# A nanobody against the Herbaspirillum regulator YdaS

The starting design is a nanobody that lies across a largely helical face of YdaS, a Cro-superfamily DNA-binding transcriptional regulator from Herbaspirillum. Every structure and outcome here is computed, not measured.

Target: MTLLQFLNSLSPESRARLAVHCETSFEYLRQIGYGNRPCSPKIAVCIERESGGIITRKSLFPNDWEKVWPELAVEELSSRSELG

Starting nanobody: QVQLVESGGGLVQAGGSLRLSCAASGYTSSDYNFGWFRQAPGKEREGVAAMLYDGDNILYADSVKGRFTISRDKGKNTVYLQMDSLKPEDTATYYCAATVYISGGGFTYQWGQGTQVTVSS

Computed backbone of the complex, before any changes:
Amino acid sequence: MTLLQFLNSLSPESRARLAVHCETSFEYLRQIGYGNRPCSPKIAVCIERESGGIITRKSLFPNDWEKVWPELAVEELSSRSELG
Amino acid sequence: QVQLVESGGGLVQAGGSLRLSCAASGYTSSDYNFGWFRQAPGKEREGVAAMLYDGDNILYADSVKGRFTISRDKGKNTVYLQMDSLKPEDTATYYCAATVYISGGGFTYQWGQGTQVTVSS
């Protein structure tokens, strides 16, 4: 699922809630989805949280996530419940 | 604190069905998004289905859309994943998770222990 697909799936009420929670406009989020605006780390955290993990910070920062969130690489190794 | 326990995994032939359950204890209300995730050997964990905003929105990964259905039992704090038309590429450990809001705009995952799903060709 892409960011645009996620955004387009939301009801008008959920779109407003997402914009408030991410402290931005829904149109700015759509522009990120089109590739017309950069995604900030703050917005990436919000998108992952608000999509229940379907859209991830790693997917929004495919080249840079290890530099921005080095703890994500470590966390994959640290918990038995996460090793499955 | 929310604790999550998955069940219902097993071995099934391609084209078959399984129903996974995720029993939540310590559940306290609508501050959670619930999701099903999977991890195949040598691959990263991926989200496959999510139930957002107390069920107002439901999302599926493209690879499972039309085959998997997330639902909940209103009275039991149990989330289900109905998996139909299973394929060998669906073979993975399946986890349920809650995305729990924390102050300052962050979140954390609360993970279950996982249940194995194996789909033979």

Numbering runs sequentially along each chain, without an antibody scheme. CDR2 covers target Met1, Phe6, Leu10 and Ile54 and reaches Ser14 and Arg17. CDR3 gathers around target Glu48, Arg49 and Glu50. Binder Asn33 in CDR1 hydrogen-bonds to the Arg49 backbone, and framework Glu44 pairs with target Lys58.

## Gly106→Tyr/Phe107→Ile

In CDR3, Gly106 grazes target Val45 and Arg49, while Phe107 rests on Val45, Glu48, Arg49 and Arg57. The mutant complex is likely looser than the starting one. Ile107 keeps those neighbours, Tyr106 finds no stable partner, and binder Tyr101 loses its hydrogen bond to Glu50. Isoleucine may cover the patch less well than a ring.

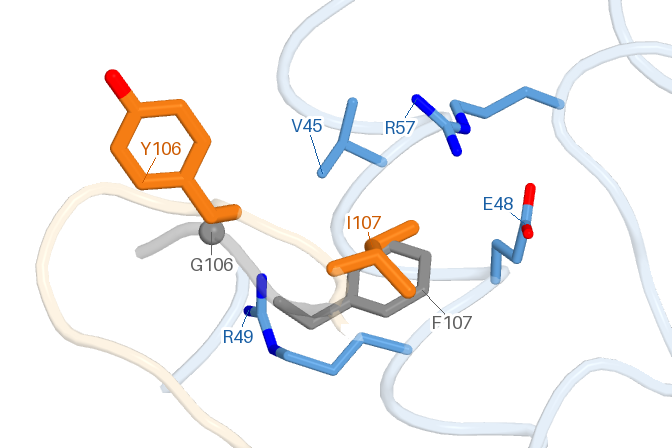
Gly106→Tyr/Phe107→Ile beside Val45, Glu48, Arg49 and Arg57, with old side chains gray, new ones orange and target residues blue. Here and below, any dashes link polar atoms that lie close in one sampled model; the text follows the consensus of the predictions, so the two can differ.

## Leu59→Asn/Phe107→Leu

Leu59 in CDR2 sits among target Met1, Phe6, Ser51 and Ile54, and Phe107 on the Arg49 patch. This mutant is probably a much weaker binder than the running best, still the starting design. No reliable pose emerges, perhaps because a polar amide suits Leu59's greasy surroundings poorly.

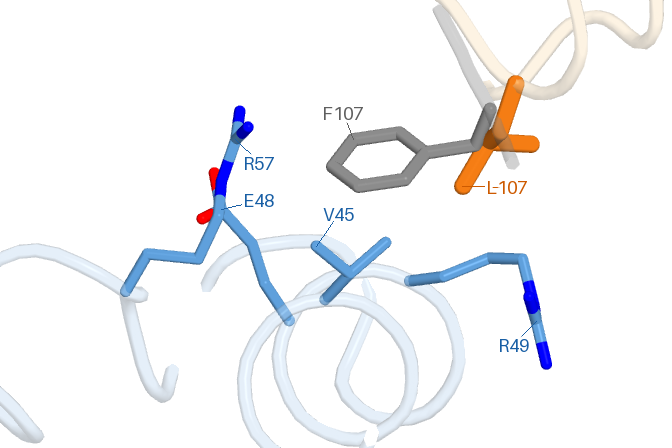
Phe107→Leu with target Val45, Glu48, Arg49 and Arg57.

## Leu52→Tyr/Tyr101→Leu

Leu52 in CDR2 touches target Phe6, Glu50 and Ser51; Tyr101 lies against Arg49 and hydrogen-bonds to Glu50. These mutations are predicted to reduce affinity sharply. The binder cannot be placed with confidence, and crowding at 52 or loss of the ring at 101 could be responsible.

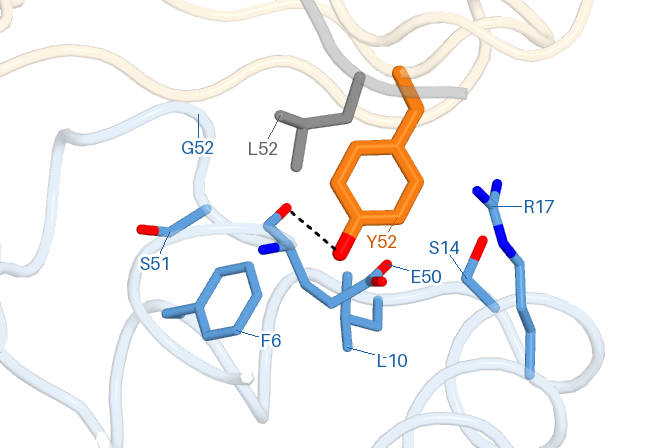
Leu52→Tyr with target Phe6, Glu50, Ser51 and nearby residues.

## Asp56→Glu/Leu59→Tyr

Asp56 in CDR2 forms a salt bridge with target Arg17, and Leu59 occupies the hydrophobic patch at Phe6. The complex is likely far looser than with the running best. Its geometry is uncertain, but both replacements are larger and may not fit.

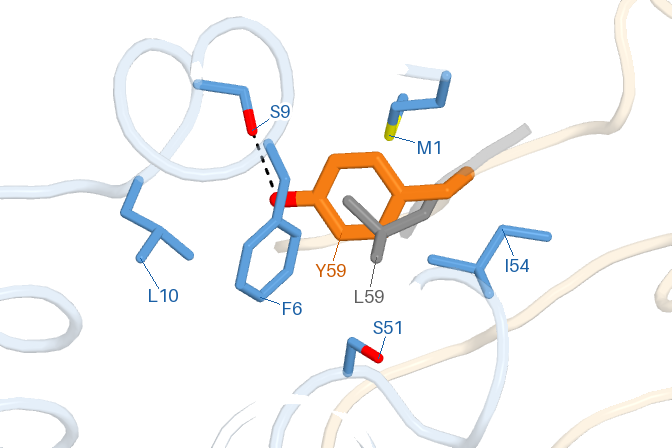
Leu59→Tyr with target Met1, Phe6, Ser51 and Ile54.

## Leu52→Tyr/Phe107→Arg

Leu52 contacts target Phe6, Glu50 and Ser51, and Phe107 lies against Arg49 and Arg57. Carrying both mutations, the nanobody is probably a much weaker binder. No dependable pose appears. Arg107 would bring positive charge beside two arginines, although Tyr52 is also suspect.

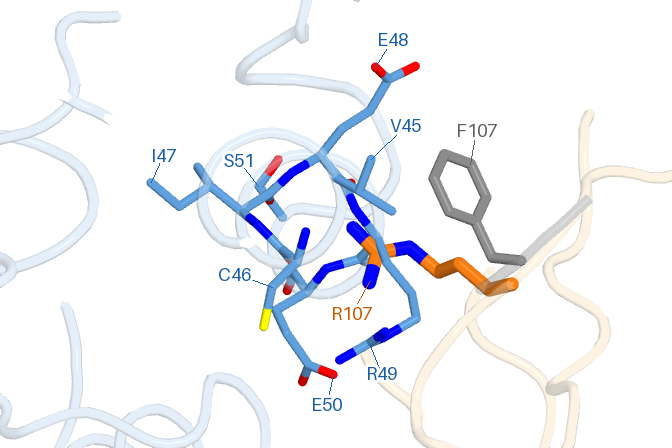
Phe107→Arg with target Val45, Glu48 and Arg49.

## Asp31→Ser

Asp31 in CDR1 has no steady contact with the target. Replacing it is expected to leave affinity about the same. Serine finds no partner either, and the starting design remains the running best.

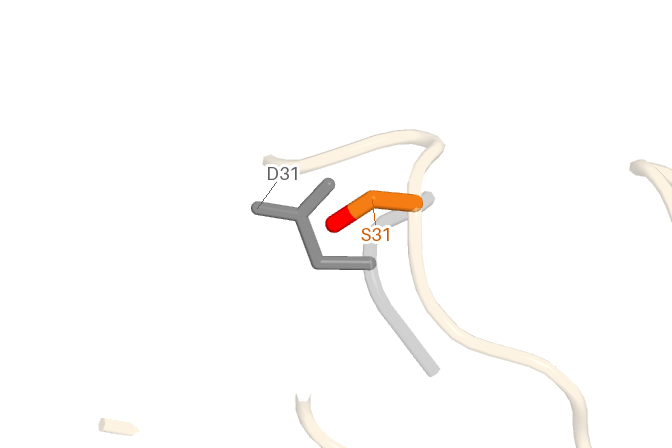
Asp31→Ser, with no target residue close enough to draw.

## Ile58→Pro/Tyr101→Phe

Ile58 in CDR2 makes no lasting target contact, while Tyr101 touches Arg49 and hydrogen-bonds to Glu50. The complex is likely tighter, and this mutant becomes the running best.

Phe101 packs against both residues, and Pro58 stays off the target. CDR2 rearranges its contacts: binder Asp54 engages Ser14 and takes over the Arg17 salt bridge from Asp56, while Tyr53 lets go of Ser14 and Glu50. Proline may stiffen the loop, or the plain ring may sit better; the pair does not separate these effects.

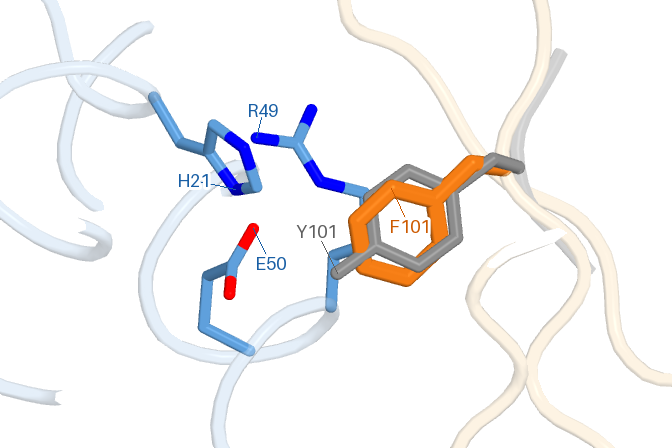
Tyr101→Phe with target His21, Arg49 and Glu50.

## Phe107→Leu/Tyr109→Arg

Phe107 covers the Arg49 patch, and Tyr109, also in CDR3, hydrogen-bonds to target Glu48 and leans on Glu48 and Gly53. The mutant probably binds far more weakly than the running best. It has no convincing pose, suggesting that a possible charge pair with Glu48 cannot replace two aromatic rings.

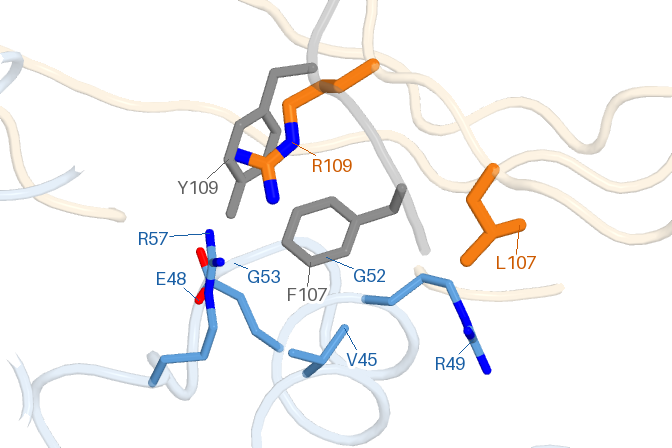
Phe107→Leu/Tyr109→Arg with target Glu48, Arg49, Gly53 and Arg57.

## Thr28→Ile/Thr108→Lys

Neither threonine, in CDR1 and CDR3 respectively, holds a target contact. These mutations are predicted to boost affinity, and both are carried forward. The new side chains make no stable contacts either, though binder Thr99 now meets target Gly52. The effect may be indirect; the contacts do little to explain it.

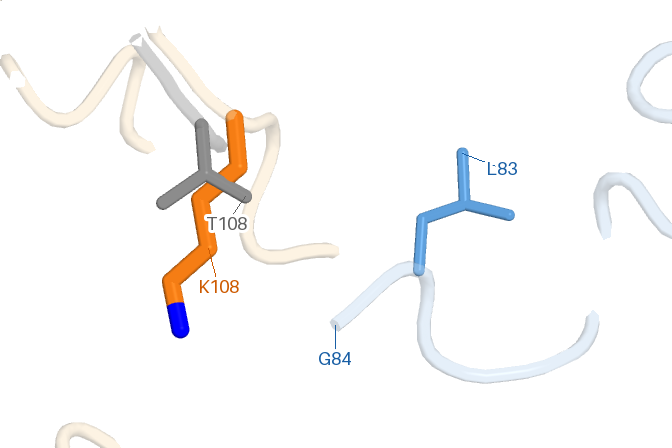
Thr108→Lys with target Leu83 and Gly84.

## Phe101→Tyr

Phe101 packs against target Arg49 and Glu50, and this mutation alone restores the original hydroxyl. The complex is likely much looser than with the running best. The hydrogen bond to Glu50 returns, but binder Asn33 loses contact with Gly52. In this background, accommodating the hydroxyl apparently costs more than its bond repays.

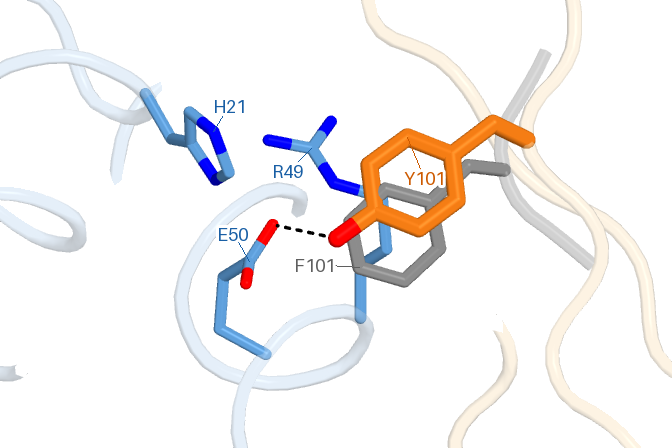
Phe101→Tyr with target His21, Arg49 and Glu50.

## Asp56→Trp/Gly106→Ala

Asp56 now hydrogen-bonds to target Ser11 and Ser14, and Gly106 skims Val45 and Arg49. This mutant is probably a weaker binder. Trp56 rests on Leu10, Ala106 only brushes Arg49, and binder Thr99 leaves Gly52. Losing the serine hydrogen bonds or glycine's flexibility may outweigh the added packing.

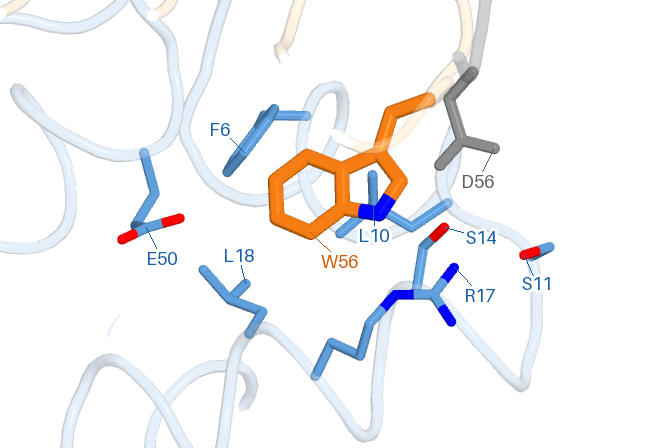
Asp56→Trp with target Leu10, Ser11, Ser14 and Arg17.

## Phe107→Ala/Lys108→Tyr

Phe107 spans target Val45, Glu48, Arg49 and Arg57, whereas Lys108 has no steady partner. The mutations are expected to cut affinity substantially. Ala107 retains only Arg49, which Tyr108 just reaches. Some contacts form elsewhere, but binder Asn33 loses the Arg49 backbone and Gly52, and Ala50 loses Ile54. The large ring may help seat the whole interface.

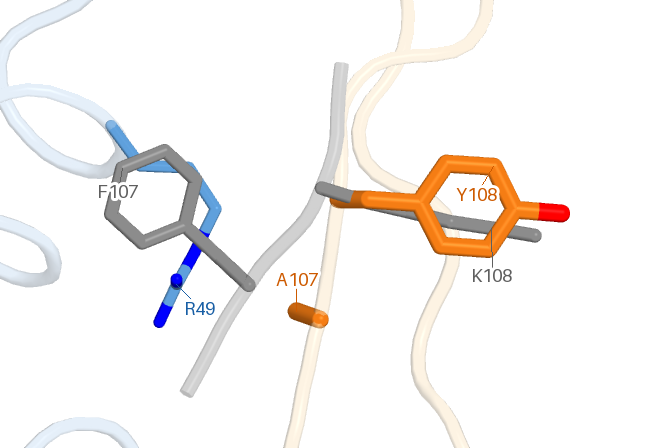
Phe107→Ala/Lys108→Tyr with target Arg49.

## Leu52→Met/Tyr109→Asp

Leu52 now touches target Ser51, and Tyr109 holds Glu48 and Gly53. The complex is likely far looser than with the running best. No pose is trustworthy. Asp109 would remove the ring and confront Glu48 with a like charge, though methionine may contribute too.

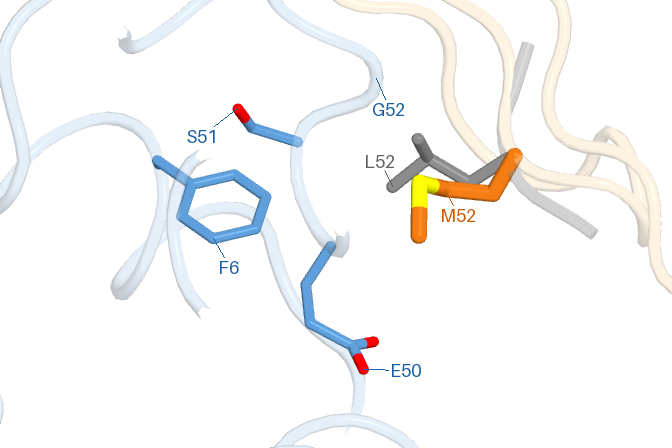
Leu52→Met with target Phe6, Glu50, Ser51 and Gly52.

## Phe101→Glu/Gly105→Tyr

Phe101 lies on target Arg49 and Glu50, and the Gly105 backbone hydrogen-bonds to Arg49. The mutant is probably a much weaker binder. The pose shifts: Glu101 scarcely reaches Arg49, Tyr105 has no stable contact, and binder Asp54 loses its bridge to Arg17. Repulsion from Glu50 and bulk at the glycine are both plausible causes.

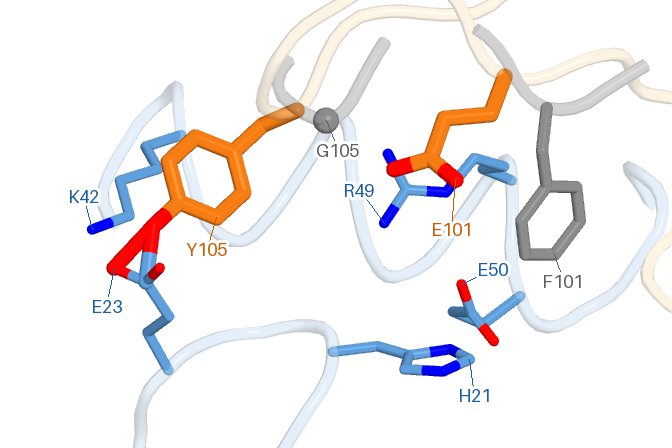
Phe101→Glu/Gly105→Tyr with target His21, Arg49 and Glu50.

## Asp54→Thr

Binder Asp54 in CDR2 hydrogen-bonds to target Ser14 and forms a salt bridge with Arg17. The mutation is predicted to raise affinity, giving a new running best. Thr54 only grazes those residues and binder Thr99 leaves Gly52, but Tyr53 regains its bond to Glu50 and Asp56 settles against Leu10. A neutral residue seems to let its neighbours sit better.

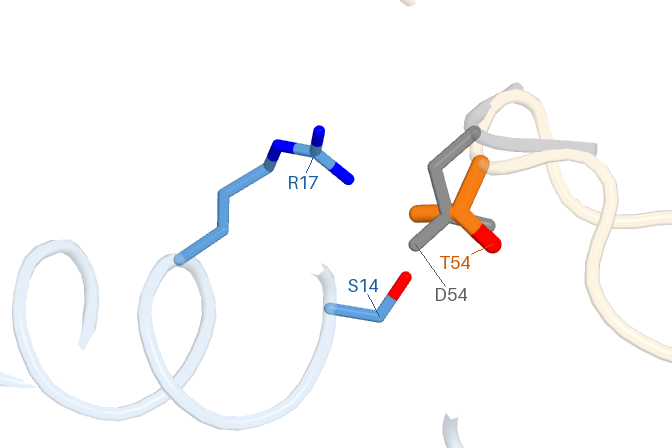
Asp54→Thr with target Ser14 and Arg17.

## Asp56→Gly/Phe101→Arg

Asp56 touches target Leu10 and hydrogen-bonds to Ser14 and to both the backbone and side chain of Ser11; Phe101 rests on Arg49. The complex is likely much looser than with the running best. No reliable pose remains. Glycine cannot supply those side-chain bonds, and arginine may repel Arg49.

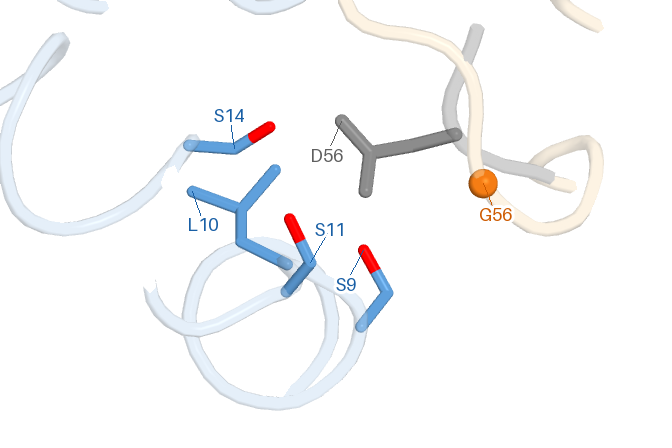
Asp56→Gly with target Ser9, Leu10, Ser11 and Ser14.

## Lys108→Arg

Lys108 still has no persistent target contact. Carrying arginine, the nanobody probably binds about as well as the running best. Arg108 keeps the charge and likewise finds no partner, so lysine stays.

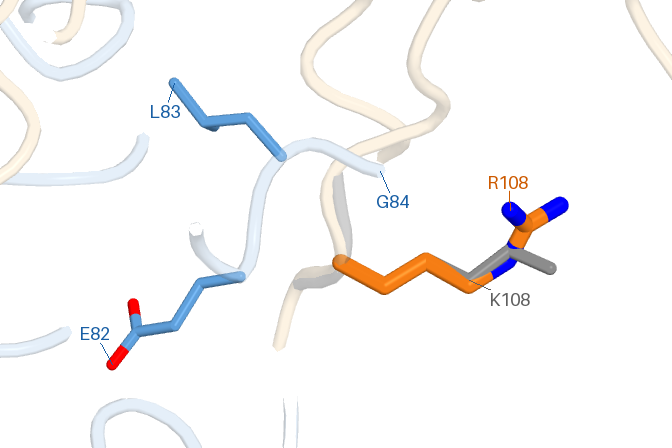
Lys108→Arg with target Glu82, Leu83 and Gly84.

## Thr54→Asp/Lys108→Tyr

Thr54 lightly touches target Ser14 and Arg17, while Lys108 stands free. These mutations are expected to reduce affinity. Asp54 recovers the Arg17 salt bridge, binder Tyr53 again loses Glu50, and Tyr108 engages nothing steadily. This fits the earlier preference for threonine, although the change at 108 may share responsibility.

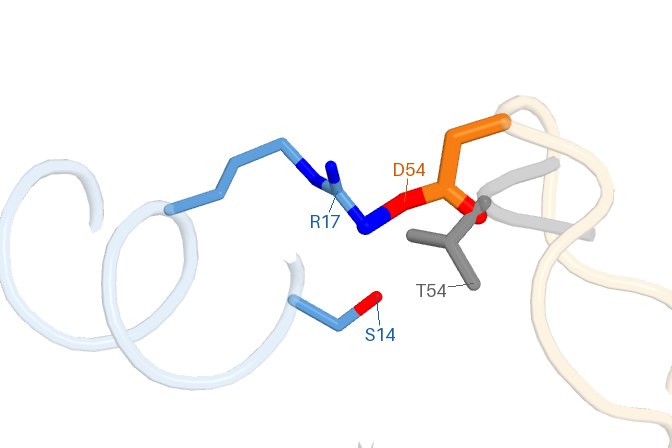
Thr54→Asp with target Ser14 and Arg17.

## The final design

The overall best carries Thr28→Ile/Asp54→Thr/Ile58→Pro/Tyr101→Phe/Thr108→Lys. It has a confidently modelled interface and is predicted to bind far better than the starting design.

Final nanobody: QVQLVESGGGLVQAGGSLRLSCAASGYISSDYNFGWFRQAPGKEREGVAAMLYTGDNPLYADSVKGRFTISRDKGKNTVYLQMDSLKPEDTATYYCAATVFISGGGFKYQWGQGTQVTVSS

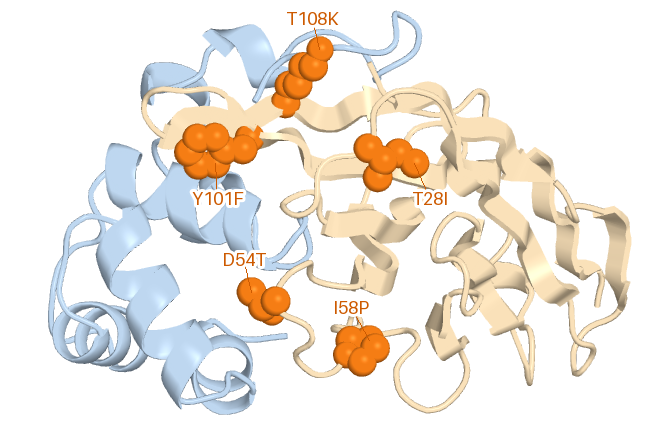
The final complex, with the target pale blue, the binder pale orange and side chains that differ from the start as orange spheres.

## What this target wants

The predictions favor aromatic rings around target Glu48 and Arg49: binder Phe101 without a hydroxyl, Phe107 reaching across to Val45 and Arg57, and Tyr109 bonded to Glu48. Binder Asn33 and Gly105 add hydrogen bonds to Arg49.

In CDR2 they favor keeping Leu59 on the hydrophobic patch at target Met1, Phe6 and Ile54, Leu52 against Ser51, and Asp56 bonded to Ser11 and Ser14. Neutral Thr54 is preferred to aspartate, with Tyr53 packing on target Arg17 and bonding to Glu50. Binder Ile28, Pro58 and Lys108 belong to favorable pairs, but their individual worth is unresolved.

The predictions discourage shrinking or charging the CDR3 rings, enlarging the leucines, and adding side chains at Gly105 or Gly106, though that evidence comes from paired mutations. They also warn against chasing individual polar contacts: at binder positions 54 and 101, the residue without the salt bridge or hydrogen bond gives the better predicted binding.